# Sequence edits in a minibinder against an AraC/XylS family regulator

The binder covers a mostly helical surface of an AraC/XylS family transcriptional regulator from Enterobacteriaceae. Small and nonpolar side chains lie there among glutamines and charged residues, next to a histidine, a tyrosine and the target's C-terminal stretch. All structures and outcomes here are predictions from a model, and none has been tested by experiment.

Target sequence: MRARCSSSGSRICPAQVRQLIMLSPAQAWSVSRVAKMLFLGESTLRRRLQQESQSFRQIVEEVRMAHALGQLQTTSRPIGEIAQNSGYQSGSRFTARFRQHYGLLPKHVR

Starting binder, 89 residues: DDDFDDDLDGYDFDESDFDLILREAAAAAAGADAPDFADLSPGARRNLRNLRRDTAFLFENMQGLSRAERRRRHKRYMRTYRRIRRANA

Binder helix 3 initially runs across the target's Met22, Ala66, Leu69, His101 and Tyr102, while helix 4 meets its Gln73, Leu104 and His108. Each mutant is made from, and compared with, the best design so far, called the parent sequence. Edited positions always belong to the binder.

## 1. Position 79

With phenylalanine in place of Arg79, predicted binding is about the same as for the parent sequence. This helix 4 arginine only grazes the target's Arg110, and the ring finds no lasting partner, so the position seems to contribute little here. The edit is not kept.

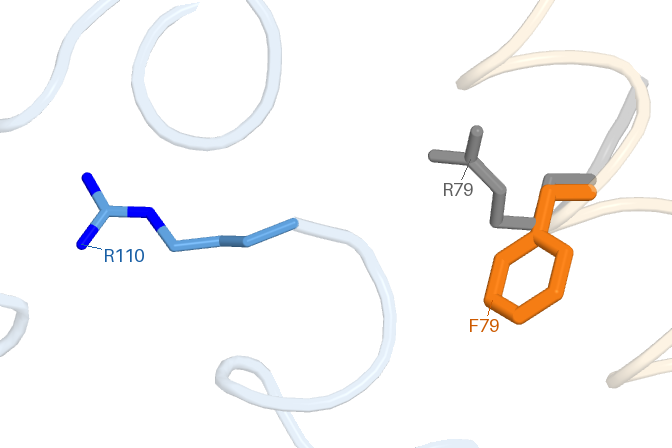
Phenylalanine in place of Arg79 near target Arg110, with the old side chain gray, the new one orange and the target blue. Only one of the repeated predictions is pictured each time, with dashes for its possible hydrogen bonds; the discussion ignores those that don't recur across predictions.

## 2. Positions 47, 54 and 76

Isoleucine in place of Asn47, with tyrosine in place of both Asp54 and Arg76, appears to impair predicted binding severely. In the parent sequence, Asn47 rests on the target's Tyr102 and Gly103, Asp54 hydrogen-bonds to its His101 and Tyr102, and Arg76 bonds to its Gln73 backbone. The mutant cannot be placed reliably, leaving the cause unresolved, and is discarded.

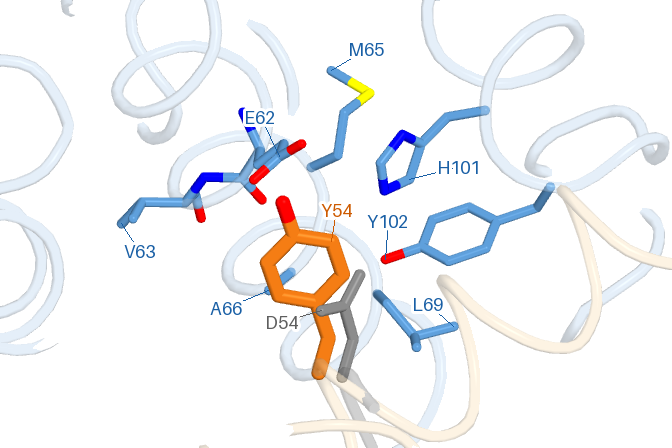
Tyrosine in place of Asp54, laid onto the earlier design's pose near target Ala66, His101 and Tyr102.

## 3. Position 51

Modelled binding with valine in place of Leu51 worsens. From helix 3, leucine reaches the target's Leu69, whereas the shorter, branched valine touches its Tyr102. Binder helix 4 also loses contact with the target's Thr74 and Val109. Leucine's reach may suit this nonpolar spot better, and it stays.

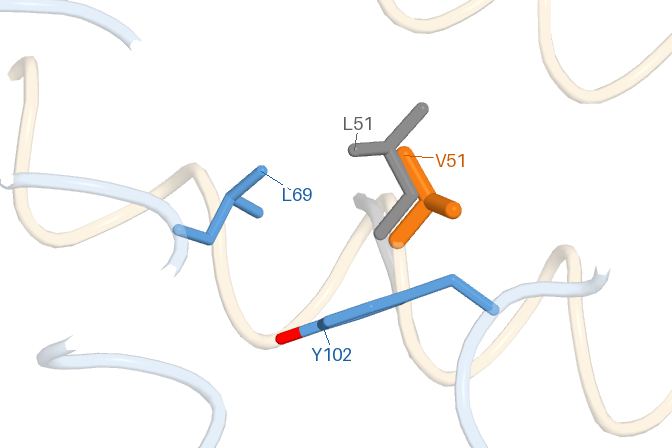
Valine in place of Leu51, with target Leu69 and Tyr102.

## 4. Position 77

Leucine in place of Tyr77 seems not to matter for predicted binding. Either side chain only brushes the target's Gln73 from helix 4. A salt bridge appears between binder Arg53 and target Glu62 without a net benefit, and the parent sequence stands.

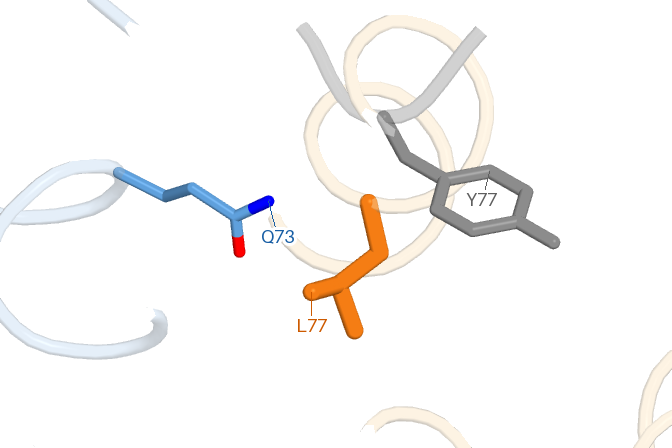
Leucine in place of Tyr77 beside target Gln73.

## 5. Positions 47, 54 and 73

With threonine in place of Asn47, tryptophan in place of Asp54 and glutamine in place of Arg73, computed binding is far worse. No dependable pose emerges. Arg73 had leaned on the target's Thr74, but mutant 2 also put a large ring at position 54, which makes crowding near the target's Ala66 and Tyr102 a plausible shared cause. These edits are dropped.

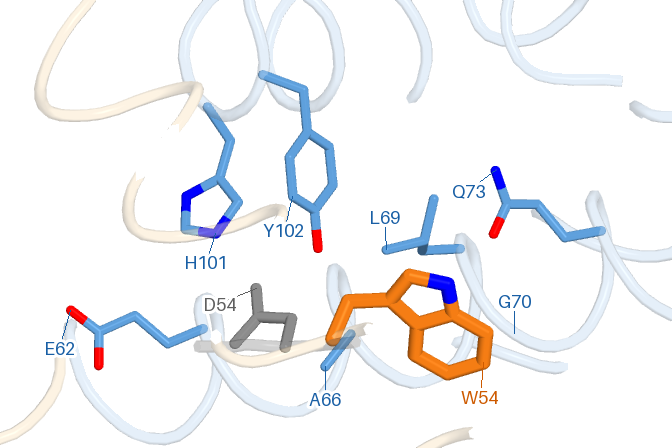
Tryptophan in place of Asp54, laid onto the earlier design's pose near target Ala66, Leu69, His101 and Tyr102.

## 6. Position 47

With glycine in place of Asn47, predicted binding is stronger than for the parent sequence. The asparagine lay against the target's Tyr102 and Gly103, while glycine hardly meets its His101 and Tyr102. Further along helix 3, binder Leu58 gains contact with target Leu69. Removing the side chain may let the helix settle more comfortably. This mutant becomes the parent sequence.

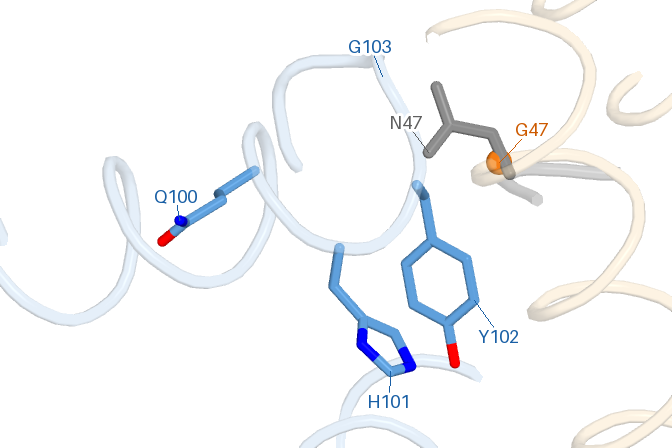
Glycine in place of Asn47 near target His101, Tyr102 and Gly103.

## 7. Positions 29, 51 and 73

Glutamate in place of both Ala29 and Arg73, with valine in place of Leu51, appears to impair modelled binding greatly. Position 29, in helix 2, stays clear of the target. Val51 again settles on the target's Tyr102, and Glu73 keeps little of arginine's contact with its Thr74. Valine was unfavorable alone, but the glutamates may add to the loss. None is retained.

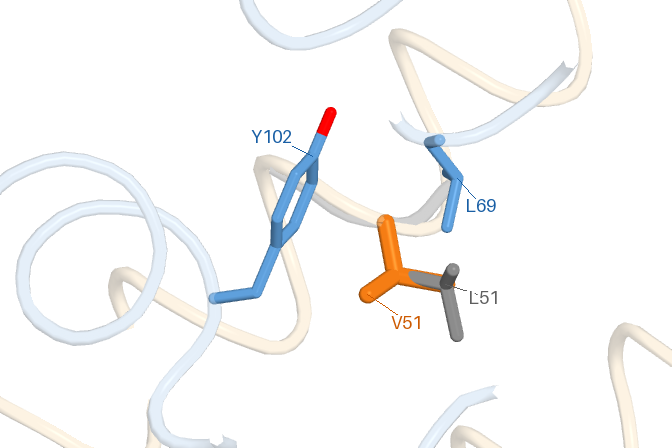
Valine in place of Leu51, shown with target Leu69 and Tyr102.

## 8. Positions 54, 60 and 87

Predicted binding with glutamate in place of Asp54, arginine in place of Glu60 and glycine in place of Ala87 worsens. Glu54 preserves the hydrogen bonds to the target's His101 and Tyr102, although binder Asn50 loses its packing against that tyrosine. Positions 60 and 87 have marginal contacts at most, before or after. The longer acid could displace helix 3, or glycine could loosen helix 4. The parent sequence is unchanged.

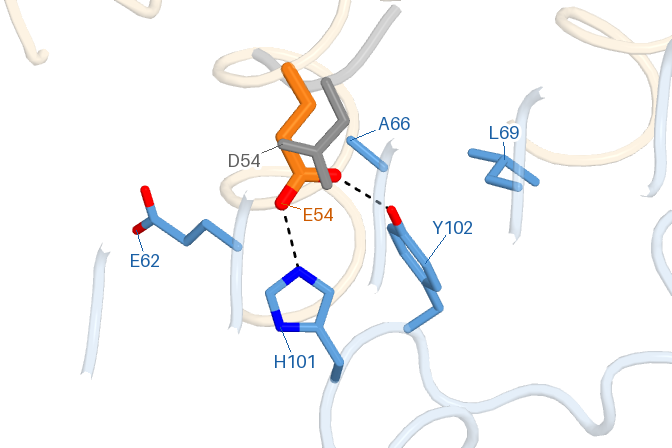
Glutamate in place of Asp54, with target Ala66, His101 and Tyr102.

## 9. Position 54

Tyrosine in place of Asp54 seems to hurt computed binding badly. The ring lies over the target's Ala66, Leu69 and Gly70, giving up the hydrogen bonds to its His101 and Tyr102. Binder Leu58 loses its own contacts with Leu69 and Gly70. This isolated edit suggests that the site needs a compact hydrogen-bond acceptor, consistent with mutants 2, 5 and 8. Asp54 stays.

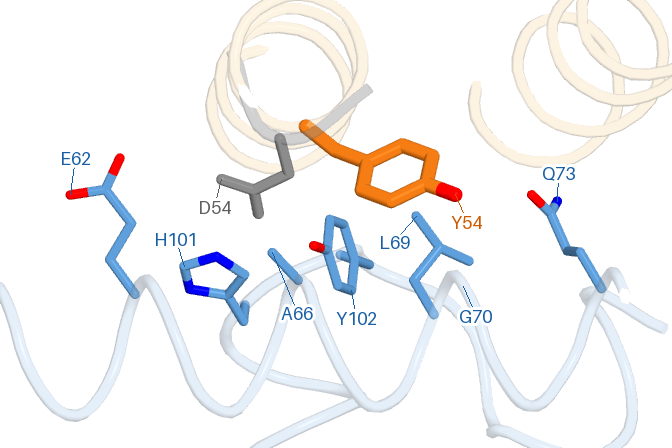
Tyrosine in place of Asp54 among target Ala66, Leu69, Gly70, His101 and Tyr102.

## 10. Positions 21, 37 and 74

With leucine in place of Ile21, aspartate in place of Phe37 and methionine in place of His74, predicted binding is better. These positions, in helix 2, a loop and helix 4 respectively, make no sustained target contact in either design. Binder Leu51 now packs against target Leu69 and binder Arg83 bonds to the target's Arg110 backbone, while other contacts fade. The benefit is presumably indirect and cannot be assigned to one edit. All three enter the parent sequence.

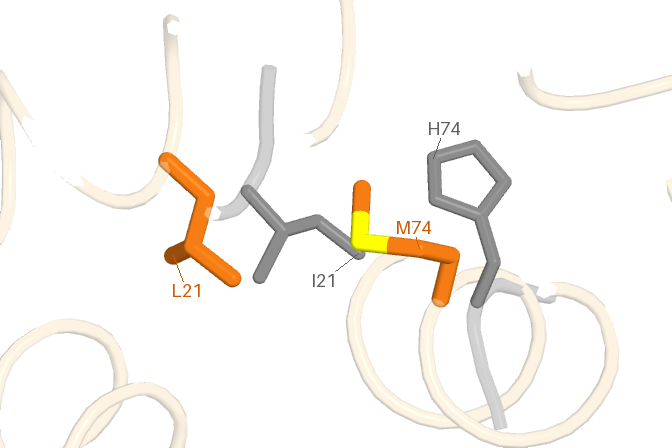
Leucine in place of Ile21 and methionine in place of His74, with no target residue close enough to draw.

## 11. Position 76

With leucine in place of Arg76, modelled binding is much weaker than for the parent sequence. Leucine still packs against the target's Gln73 but cannot donate a hydrogen bond to its backbone. Binder Leu51 also leaves target Leu69. Those losses may matter in this particular sequence, and a new salt bridge from binder Arg53 to target Glu62 does not offset the decline. The mutant is set aside.

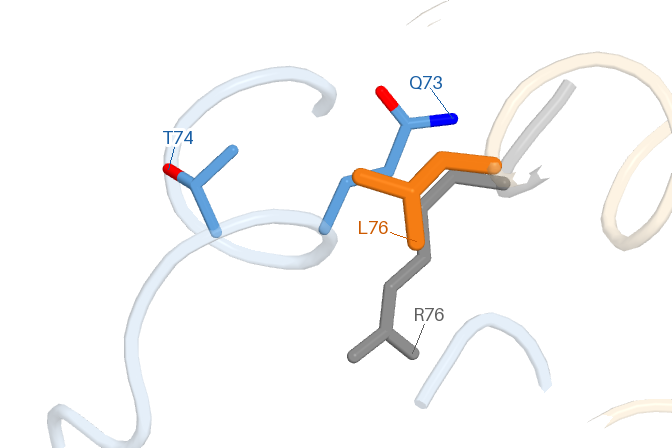
Leucine in place of Arg76 beside target Gln73 and Thr74.

## 12. Positions 62, 76 and 83

Asparagine in place of Met62, leucine in place of Arg76 and lysine in place of Arg83 together appear to improve predicted binding. Position 62 lies in a loop, out of contact. Lys83 reproduces arginine's packing on the target's Leu104 and its hydrogen bonds to the His108 and Arg110 backbone. Leu76 again lacks the bond to target Gln73, so that bond is evidently dispensable in some settings, although binder Leu51 now keeps its contact. The contacts do not explain the gain. All three edits are carried forward.

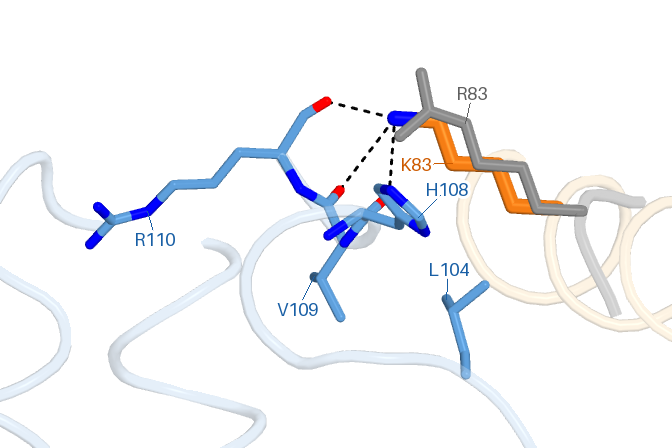
Lysine in place of Arg83, with target Leu104, His108, Val109 and Arg110.

## 13. Positions 50, 54 and 58

Computed binding with glutamine in place of Asn50, glutamate in place of Asp54 and valine in place of Leu58 worsens sharply. The mutant has no reliable placement. Asn50 and Asp54 both hydrogen-bond to the target's His101 in the parent sequence, where Leu58 makes only glancing contacts. Lengthening both polar side chains may spoil their shared geometry, though valine could contribute. The edits are rejected.

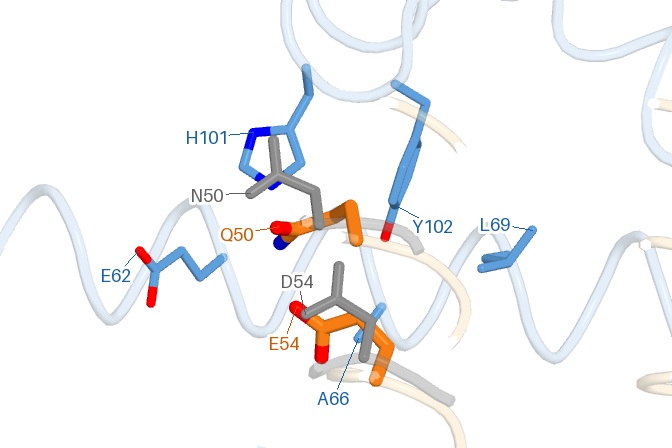
Glutamate in place of Asp54 and glutamine in place of Asn50, near target His101 and Tyr102.

## 14. Positions 51, 53 and 84

Tyrosine in place of Leu51, alanine in place of Arg53 and leucine in place of Ile84 seem to hurt predicted binding greatly. Tyr51 retains the target's Leu69 and bonds to its Gln73, Leu84 adds its Gly103, and Ala53 loses arginine's faint contacts. The binder shifts, moving its Phe57 from the target's Arg18, Met22 and Val63 to Leu69, Gly70 and Gln73. That displacement probably outweighs the new contacts, and the parent sequence stands.

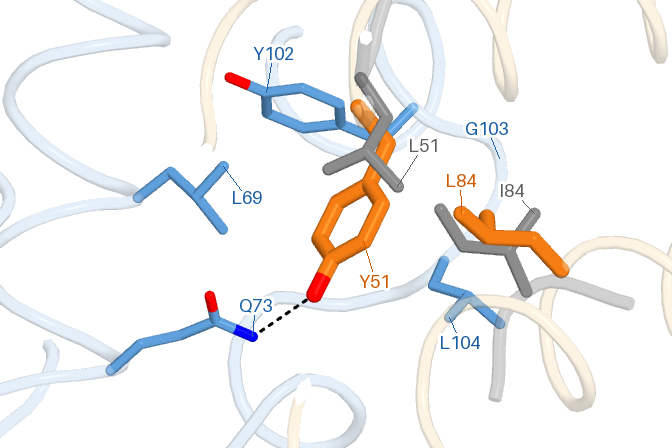
Leucine in place of Ile84 and tyrosine in place of Leu51, with target Leu69, Gln73, Tyr102, Gly103 and Leu104.

## 15. Positions 50, 61 and 77

With glutamine in place of both Asn50 and Asn61, and asparagine in place of Tyr77, modelled binding is essentially unaffected. The glutamines keep their packing but lose hydrogen bonds to the target's His101 and Gln19, respectively. Position 77 remains peripheral. Those bonds appear expendable here, so Gln50 alone is unlikely to explain mutant 13. Nothing is carried forward.

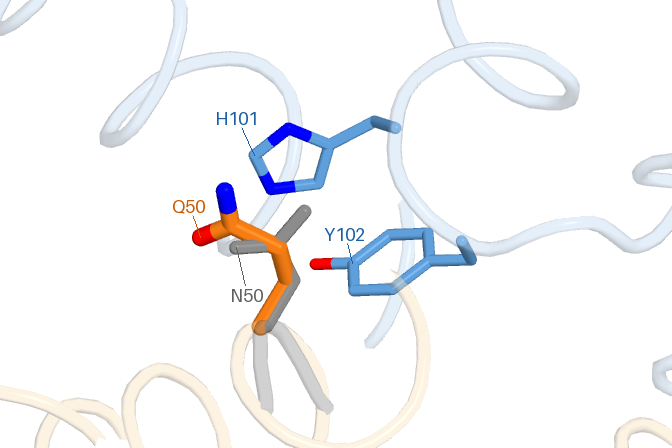
Glutamine in place of Asn50 beside target His101 and Tyr102.

## 16. Positions 57, 60 and 83

With serine in place of Phe57, aspartate in place of Glu60 and proline in place of Lys83, predicted binding is far weaker than for the parent sequence. All three positions lose contact and the pose moves. Serine cannot fill the ring's place against the target's Arg18, Met22, Val63 and Ala66, and aspartate misses its Gln19. Proline forfeits lysine's hydrogen bonds and may distort helix 4. Their shares cannot be separated, and none is kept.

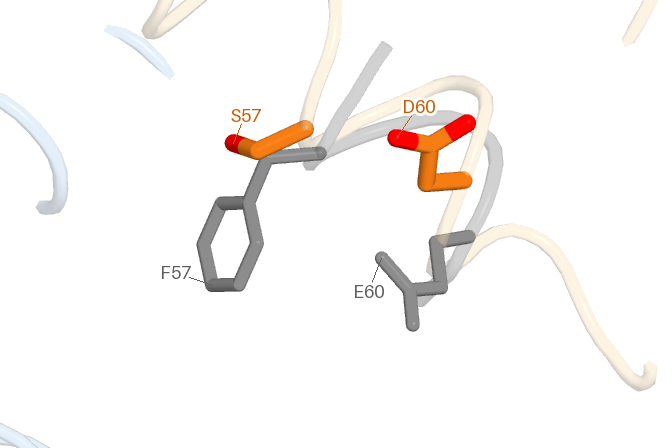
Serine in place of Phe57 and aspartate in place of Glu60, with the old binder laid onto the new pose and no target residue close enough to draw.

## 17. Positions 58, 61 and 73

Methionine in place of Leu58, with phenylalanine in place of both Asn61 and Arg73, appears to leave computed binding much as it was. Met58 reaches the target's Leu69 as binder Leu51 loses it. Phe61 trades a hydrogen bond for broader packing on the target's Gln19, Met22 and Leu23, while position 73 still only skims its Thr74. Gains and losses may cancel, and the parent sequence is retained.

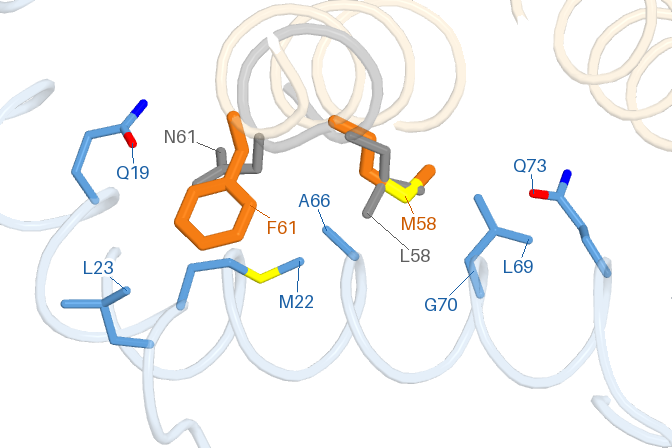
Methionine in place of Leu58 and phenylalanine in place of Asn61, with target Gln19, Met22, Leu23 and Leu69.

## 18. Position 53

Predicted binding with proline in place of Arg53 worsens steeply. Arginine only grazes the target's Glu62 and His101, and proline touches neither. The neighbors suffer more: binder Asp54 loses its bond to target His101 and its packing on Tyr102, and binder Leu51 leaves target Leu69. Proline probably distorts helix 3, though a role for arginine itself remains possible given mutant 14. The edit is discarded.

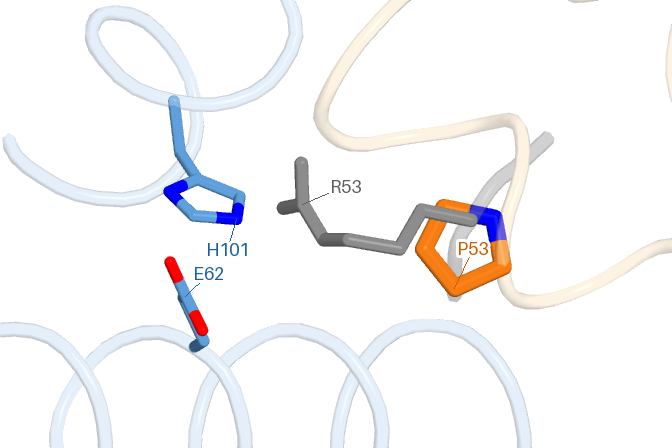
Proline in place of Arg53 near target Glu62 and His101.

## The resulting design

Mutant 12 is the best overall, with a confidently modelled interface and far better predicted binding than the start. It carries Leu21, Asp37, Gly47, Asn62, Met74, Leu76 and Lys83.

Final binder: DDDFDDDLDGYDFDESDFDLLLREAAAAAAGADAPDDADLSPGARRGLRNLRRDTAFLFENNQGLSRAERRRRMKLYMRTYRKIRRANA

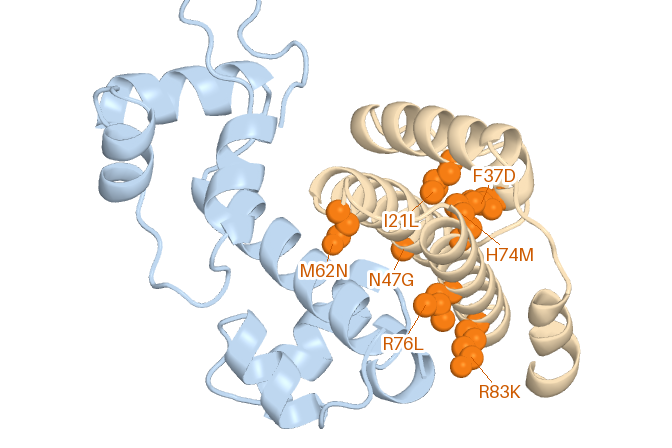
The whole final complex, with the target pale blue, the binder pale orange and side chains that differ from the start as orange spheres.

## What the target wants from a binder

On binder helix 3, the predictions favor a compact acceptor, Asp54, facing the target's His101 and Tyr102, with Asn50 alongside and glycine rather than asparagine at 47. They favor leucine at 51 against the target's Leu69 and, on less isolated evidence, an aromatic ring at 57 over its Met22, Val63 and Ala66. Binder Glu60 and Asn61 add hydrogen bonds to target Gln19, though position 61 appears tolerant.

On helix 4, the favored design has Thr80 bonding to the target's Gln73 and nonpolar Ile84 against its Tyr102 and Leu104. A long basic side chain at 83 bonds to the target's C-terminal backbone, while binder Arg79 and Asn88 reach the backbone of its Arg110 and Gly103. Position 77 appears permissive, and leucine at 76 is favored only alongside its companion edits.

The predictions argue against large rings at 54, valine at 51, proline within the contact helices, and added contacts that come with displacing Phe57.